# Substitutions in a minibinder against ATP synthase subunit delta

The surface this binder covers is mostly helical, a mix of hydrophobic and charged side chains bordered by loops. It belongs to ATP synthase subunit delta from Gammaproteobacteria, and the binder is a 66-residue miniprotein.

Target sequence, possibly one domain of the protein: MERWSEMLRLFRAVVSDPAMAEIIANPRVERTKLIELISNIGGKTFAKTTHNFLKVLVYHGRLTLVPEIAELFEEQRRDEEGKARVEVVSAFKLSPTHADAIAQAMTKRLDREVDLTIRIDKSIIGGVIVRAGDLVIDASLRGRLQQLAQELS

Starting binder: SNEEDAFLLAALITHALHIIAFARRLFLPPEEGESEEEREERRRMFGLVIRFAINRVLEFIRERRQ

Predicted structure:
């Protein structure tokens, strides 16, 4: 993902440059020379698959799509790389199975992968408190007792 | 930092020179049976690559001064 992101950024810069755009649009520049030039500009950042992708775009006359392709790729990369930081406070040690269940529930609720941190705090008596930024889900026994106490006052 | 900027600038200049050297080999050698118009067009394409390569360096410099 990151290597492709770097390659697409460079490739977009090349095809968007006014001087390079004139070279790309010139029908007298052989397609093989155009491929060689752009591949050389990319250097080590162009993997073999990126080079083959470039060849397909050049031979089908689709280089003008590169800015759109790069934008779609970056949108997908940002979605996949965003992880929500989630803290779980538990009265007792969580099994790996319970930790995974919390992570999956929070992934579904937040619509992104989560990074769990677990802390033990026996003062909540039982259950868990889950924090993700401003979101707090208090499913602890202490929280329920405090709520009941407020209702009886 | 100033040290990181100096290394980046040197790398960009080195890359620009490499691009120009490659483009010279690609566009300047004479081709069999070419017309004078075709030769001039290839020289013009080489000039455009030079402009591209120099502009990458100049854009880095302008961004760092602002």
């Amino acid at each position: 993902m990151e290597r492709w992101s770097e390659m697409l950024r460079l490739f977009r810069a090349v095809v968007s440059d006014p001087a390079m755009a004139e070279i790309i649009a010139n029908p007298r520049v052989e397609r093989t020379k155009l491929i060689e030039l752009i591949s050389n500009i990319g250097g080590k950042t162009f993997a073999k698959t990126t080079h083959n992708f470039l060849k397909v775009l050049v031979y089908h006359g689709r280089l003008t799509l590169v800015p759109e392709i790069a934008e779609l790729f970056e949108e997908q990369r940002r979605d996949e790389e965003g992880k929500a930081r989630v803290e779980v406070v538990s009265a007792f040690k969580l099994s790996p199975t319970h930790a995974d269940a919390i992570a999956q529930a929070m992934t579904k609720r937040l619509d992104r992968e989560v990074d769990l941190t677990i802390r033990i705090d026996k003062s909540i008596i039982g259950g868990v408190i889950v924090r993700a930024g401003d979101l707090v889900i208090d499913a602890s026994l202490r929280g329920r007792l405090q709520q009941l106490a407020q209702e009886l006052s | 930092s100033n040290e990181e900027d100096a290394f980046l600038l040197a790398a960009l200049i080195t890359h620009a020179l490499h691009i120009i050297a490659f483009a010279r080999r690609l566009f300047l050698p004479p081709e069999e049976g070419e017309s004078e118009e075709e030769r001039e067009e290839r020289r013009r394409m080489f000039g455009l690559v030079i402009r591209f390569a120099i502009n990458r360096v100049l854009e880095f410099i302008r961004e760092r001064r602002q």

All structures and binding changes here are computational predictions, not observations. Substitutions always refer to the binder, and each variant is made from and compared with the current lead, initially the starting design.

## E38Y/L48M

Would ordering E38Y/L48M give a better binder?

Result: No, a worse one is predicted. In the binder's second helix, L48 rests against target A19, E22 and I23, while E38 grazes target R28. The variant cannot be placed reliably, so its contacts are unknown. Flexible methionine may fit less well than leucine, but tyrosine also removes a charge near the arginine.

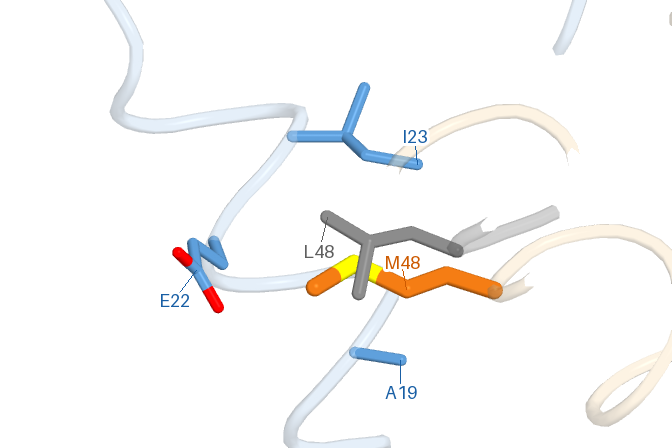
L48M beside target A19, E22 and I23, with the old side chain gray, the new one orange and target residues blue. Here and below, any dashes link polar atoms that lie close in one sampled model; a bond that most other predictions lack is treated as absent in the text.

## E41F/N55R

Does E41F/N55R impair binding?

Result: No, predicted binding improves. Binder E41 hydrogen-bonds to target N26, whereas phenylalanine lies across the target's loop residues N26, R28 and V29. Binder N55 only brushes target D17, but the longer, positive arginine forms a salt bridge with it. Either gain could outweigh binder M45 losing touch with target N26. Both substitutions enter the current lead.

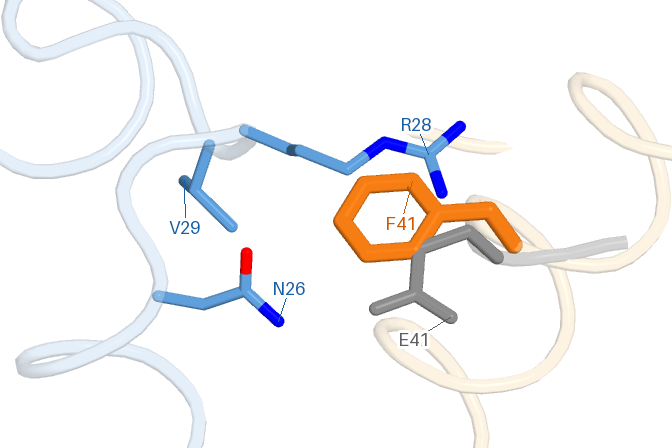
E41F with target N26, R28 and V29.

## E34D/E38D

Does E34D/E38D leave binding intact?

Result: Yes, and it improves it in the model. The shorter D38 makes a salt bridge with target R28, which E38 hardly reached. Binder loop position 34 has no lasting contact either way, and binder H18 loses its hydrogen bond to target N40. A better-placed carboxylate plausibly explains the gain. Both are carried forward.

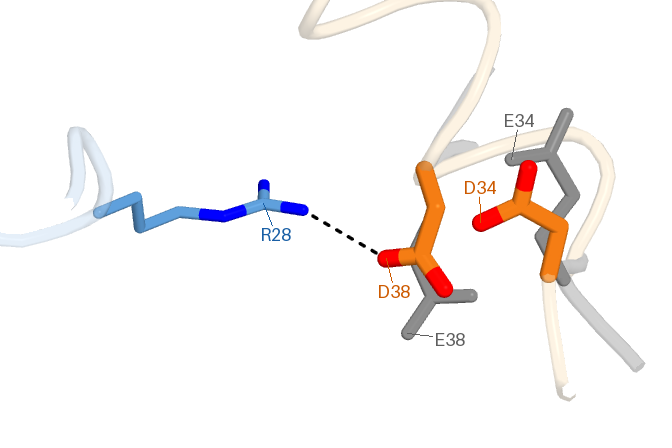
E38D and E34D with target R28.

## L48V/F52Y

Is L48V/F52Y a stronger binder, a weaker one, or no change?

Result: A much weaker binder is predicted, with no dependable pose. Binder F52 sits among target V14, D17, M20 and I41, a largely hydrophobic site that may not accommodate a hydroxyl. Valine at 48 may also fall short of target A19, E22 and I23.

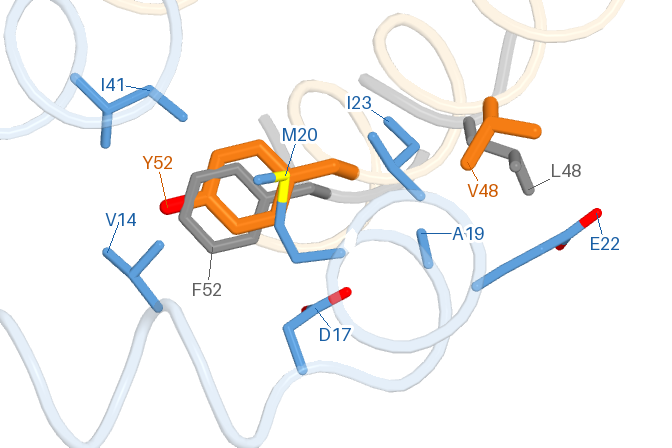
F52Y and L48V with target V14, D17, A19, M20, E22, I23 and I41.

## I19V/F41W/R51K

Does binding go down after I19V/F41W/R51K?

Result: No, it is predicted to stay about level. Binder V19 still meets target I41, W41 covers the same loop residues as phenylalanine, and K51 skims target A19 as arginine did. Binder L26 loses contact with target E36, while binder E31 and R42 ease away from like charges. The current lead stays.

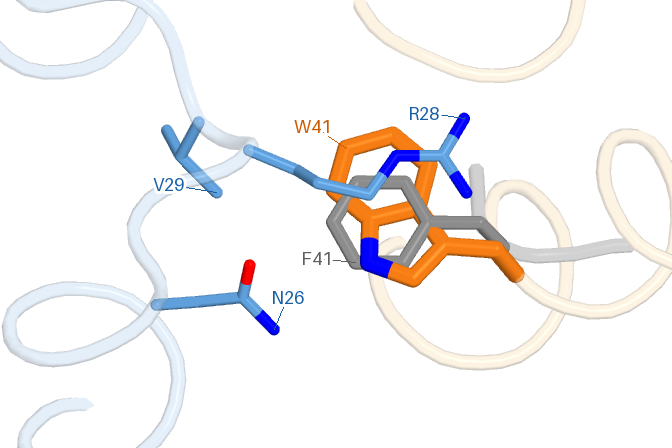
F41W with target N26, R28 and V29.

## L26Y/V49I/R55N

Would L26Y/V49I/R55N be a better binder to order?

Result: No, the prediction is far worse, and the binding position becomes uncertain. Binder L26, in the first helix, lies against target K33, E36 and L37, and binder V49 also touches that leucine. Enlarging both may crowd it, while R55N gives up the charge paired with target D17.

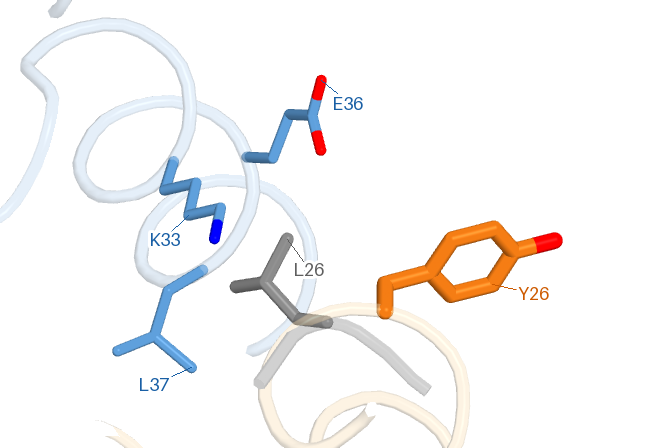
L26Y, overlaid on the earlier pose, with target K33, E36 and L37.

## E37R/R55D

Is binding impaired by E37R/R55D?

Result: Yes, modelled binding is impaired. Binder E37 forms a salt bridge with target R28, which R37 scarcely touches. Binder D55 puts a negative charge beside target D17, where arginine made a salt bridge. Both reversals turn complementary charges into like ones, the probable cause.

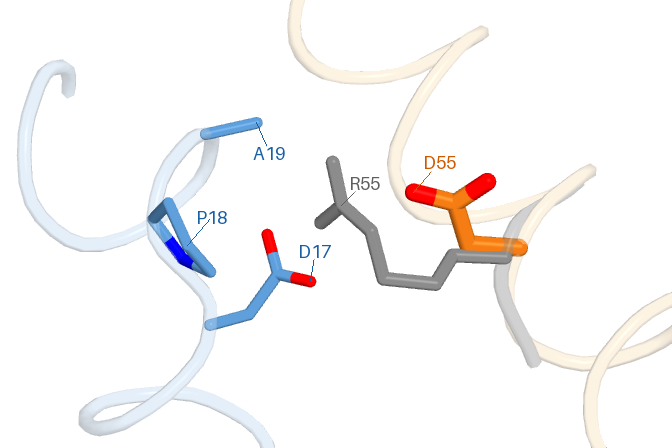
R55D with target D17, P18 and A19.

## F41V/V49Q

Does binding survive F41V/V49Q?

Result: No, predicted binding falls sharply, and no convincing complex emerges. Valine offers less surface than phenylalanine to target N26, R28 and V29. Glutamine brings a polar amide to the hydrophobic contact with target L37, where it may lack hydrogen-bond partners.

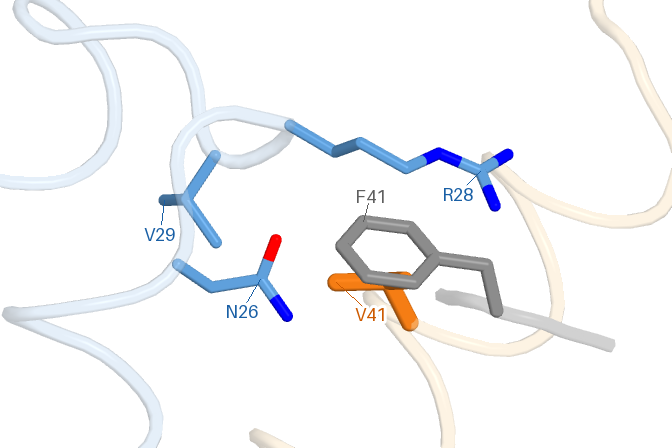
F41V, overlaid on the earlier pose, with target N26, R28 and V29.

## A10R/F22V

Which bin fits A10R/F22V: stronger, weaker or no change?

Result: Essentially no change is predicted. Binder position 10 makes no sustained contact. Binder F22 spans target E36 and N40, while valine reaches only N40. Perhaps in compensation, binder H18 regains its hydrogen bond to target N40, and binder L26 trades packing against target K33 for a backbone hydrogen bond. Neither substitution is kept.

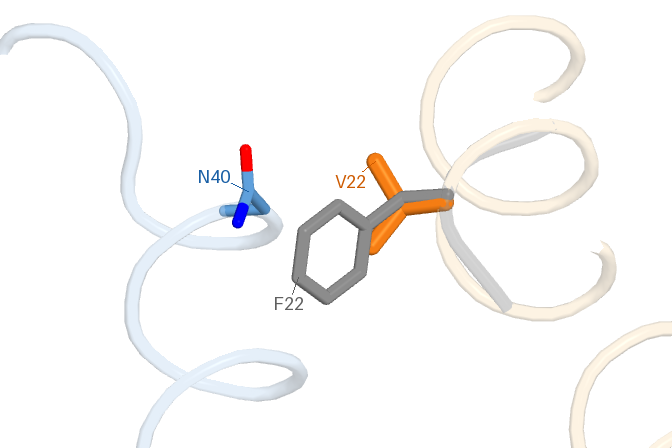
F22V with target N40, the old binder overlaid on the new pose.

## A23L/L26W

Does A23L/L26W bring binding down?

Result: Yes, steeply in the model, which finds no trustworthy pose. Binder A23 lies at the edge of target L37, which binder L26 already contacts. Adding bulk at both positions may hold the first helix away from the target.

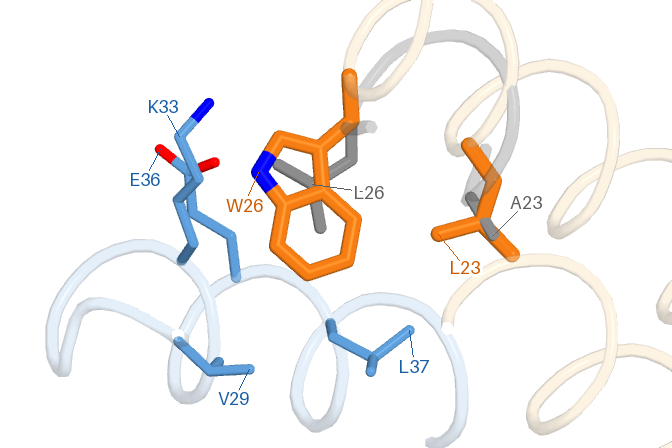
L26W and A23L with target V29, K33, E36 and L37.

## L26E/L48I

Would ordering L26E/L48I improve on the current lead?

Result: No, a far worse binder is expected, and its placement is unresolved. Glutamate could pair with target K33, but would also sit near acidic E36 and hydrophobic L37. Isoleucine branches closer to the backbone than leucine and may fit target A19, E22 and I23 poorly.

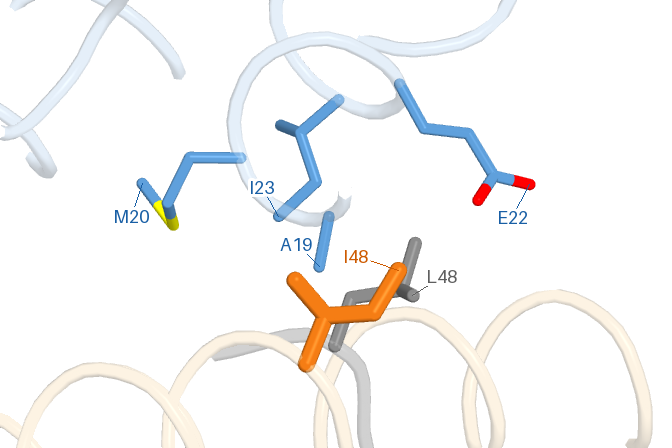
L48I with target A19, M20, E22 and I23.

## F27R/R51E/F52I

Does F27R/R51E/F52I harm binding?

Result: Yes, predicted binding is severely impaired, with no reliable docking. Arginine replaces the binder ring touching target L37 with a charge, and isoleucine removes the ring beside target V14, M20 and I41. These seem likelier causes than R51E, since binder R51 hardly meets target A19.

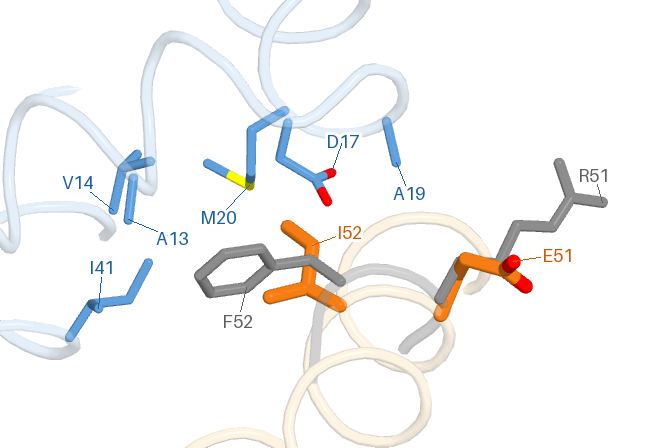
F52I and R51E, overlaid on the earlier pose, with target A13, V14, D17, A19, M20 and I41.

## F41L/V49E

Is binding left intact by F41L/V49E?

Result: No, it is badly impaired in the prediction, and the pose is uncertain. Leucine keeps binder position 41 hydrophobic but lacks a flat face for the target loop. Glutamate at 49 risks burying a charge against target L37. As with F41V/V49Q, the two effects cannot be separated.

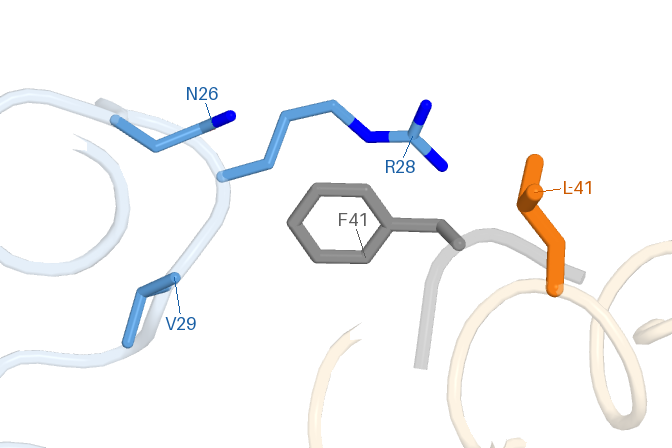
F41L, overlaid on the earlier pose, with target N26, R28 and V29.

## F52M/R55F

Does F52M/R55F count as stronger, weaker or unchanged?

Result: Much weaker, by prediction, with no settled binding mode. Methionine may not fill the space among target V14, M20 and I41 as a rigid ring does, and phenylalanine at 55 cannot form arginine's salt bridge with target D17.

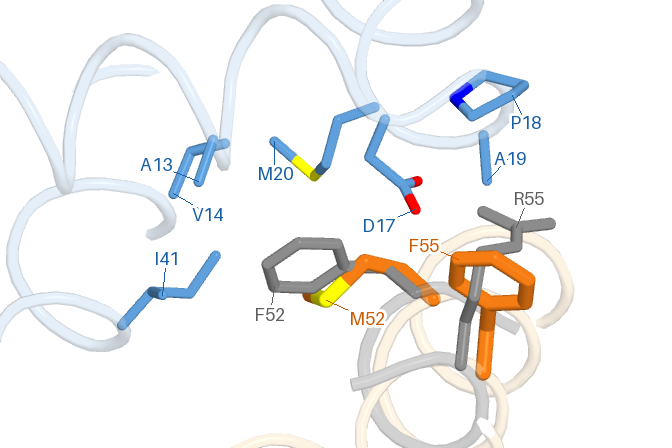
F52M and R55F with target A13, V14, D17, P18, A19, M20 and I41.

## F22Y/L26N

Does binding drop after F22Y/L26N?

Result: Yes, computed binding drops a long way, and the complex is poorly defined. Tyrosine adds a hydroxyl near target E36 and N40, while asparagine replaces leucine's hydrophobic surface beside target L37. Since a variant with valine at binder position 22 holds level, L26N is the likelier, though unproven, cause.

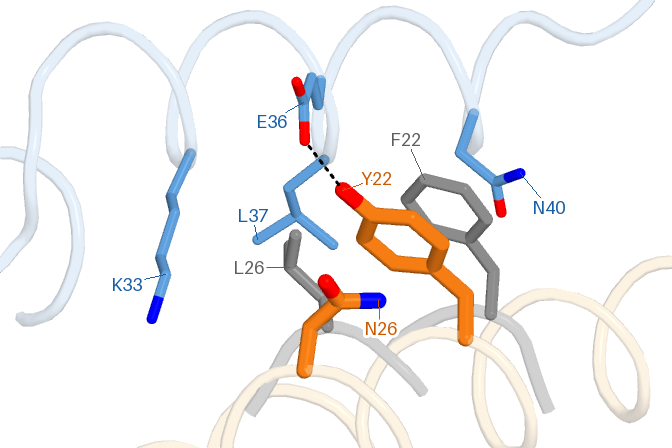
F22Y and L26N with target K33, E36, L37 and N40.

## F22R/L26Y

Would an order for F22R/L26Y yield a better binder?

Result: No, a far worse one is predicted, without a credible pose. Arginine could in principle pair with target E36, but it replaces a ring resting there. Tyrosine again may be too large for leucine's place against target K33, E36 and L37.

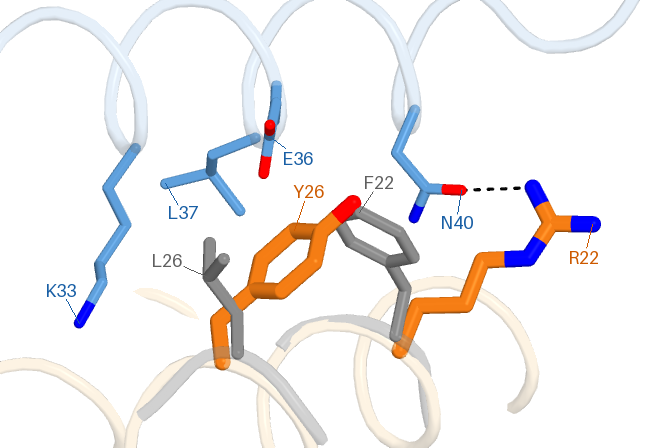
L26Y and F22R with target K33, E36, L37 and N40.

## L26M/R51K/F52D

Does L26M/R51K/F52D weaken binding?

Result: Yes, greatly in the model, which cannot place the binder with confidence. F52D is the chief suspect, putting a short acid in a hydrophobic site beside target D17. R51K appears earlier in a neutral variant, and the effect of methionine against target L37 remains unknown.

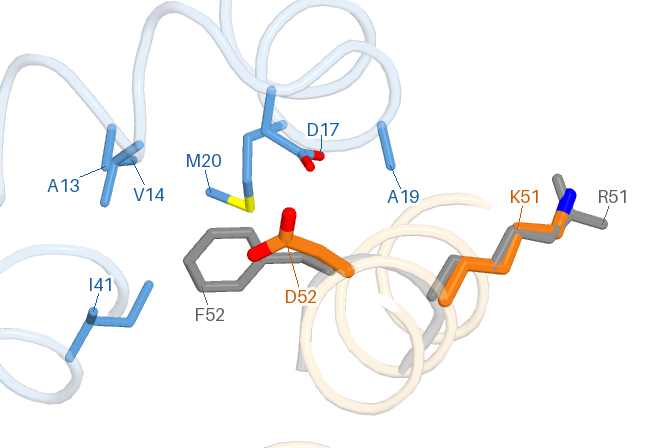
F52D and R51K, overlaid on the earlier pose, with target A13, V14, D17, A19, M20 and I41.

## A10R/E37N

Does A10R/E37N preserve binding?

Result: Yes, and predicted binding improves. Binder N37 hydrogen-bonds to target R28 in place of glutamate's salt bridge, while binder R10, like alanine, has no persistent contact. These contacts do not explain the gain, though binder D38 may already supply the charge that target R28 needs. Both join the current lead.

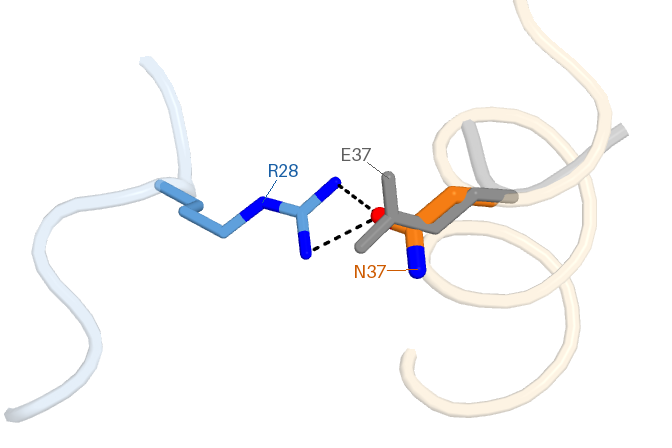
E37N with target R28.

## F7R/A16Y/I19V

Where does F7R/A16Y/I19V belong: stronger, weaker or no change?

Result: A stronger binder is predicted. Binder Y16 lightly touches target L10 and I41, which alanine did not reach, and binder V19 keeps isoleucine's contact with target I41. Binder position 7 stays off the interface. Tyrosine may extend the hydrophobic contact, but so light a touch explains little. All three are kept.

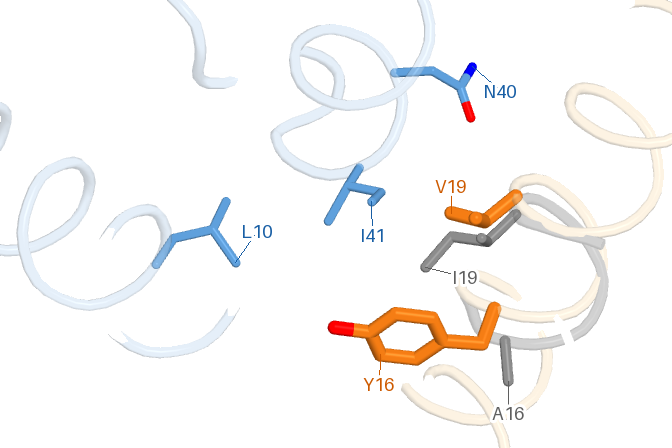
I19V and A16Y with target L10, N40 and I41.

## The resulting design

The best design carries F7R/A10R/A16Y/I19V/E34D/E37N/E38D/E41F/N55R. It is predicted to bind far better than the starting design, with a confidently modelled interface.

Final sequence: SNEEDARLLRALITHYLHVIAFARRLFLPPEEGDSENDREFRRRMFGLVIRFAIRRVLEFIRERRQ

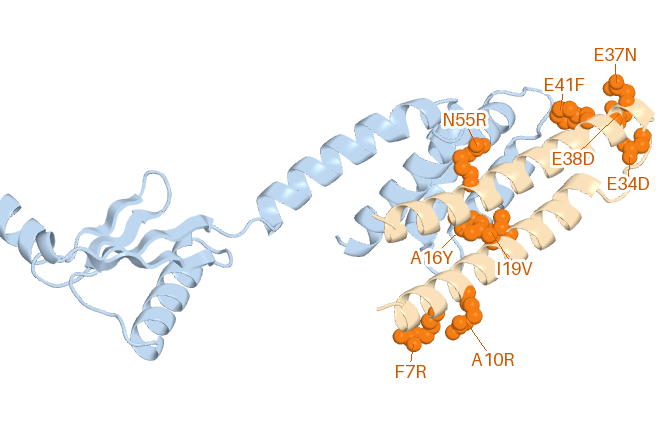
The whole final complex, with the target pale blue, the binder pale orange and side chains that differ from the start as orange spheres.

## What this target wants from a binder

The predictions favor keeping a closely fitted hydrophobic center: binder F52 among target V14, M20 and I41, binder L48 against target A19 and I23, and binder L26, F27 and V49 around target L37. Every variant altering these positions fares worse, even with conservative replacements, although none changes one alone.

Around that center, they favor an aromatic ring at binder position 41 over target N26, R28 and V29, arginine at 55 for target D17, and aspartate at 38 with asparagine at 37 for target R28. The final design also retains binder H15 hydrogen-bonded to the backbone of target I41, binder R44 paired with target E22, and binder E31 with target K33, though these go untested. Valine appears acceptable at binder positions 19 and 22.

The predictions argue against extra bulk or polar groups around target L37, replacing the phenylalanine at binder position 52, and placing like charges opposite target D17 and R28.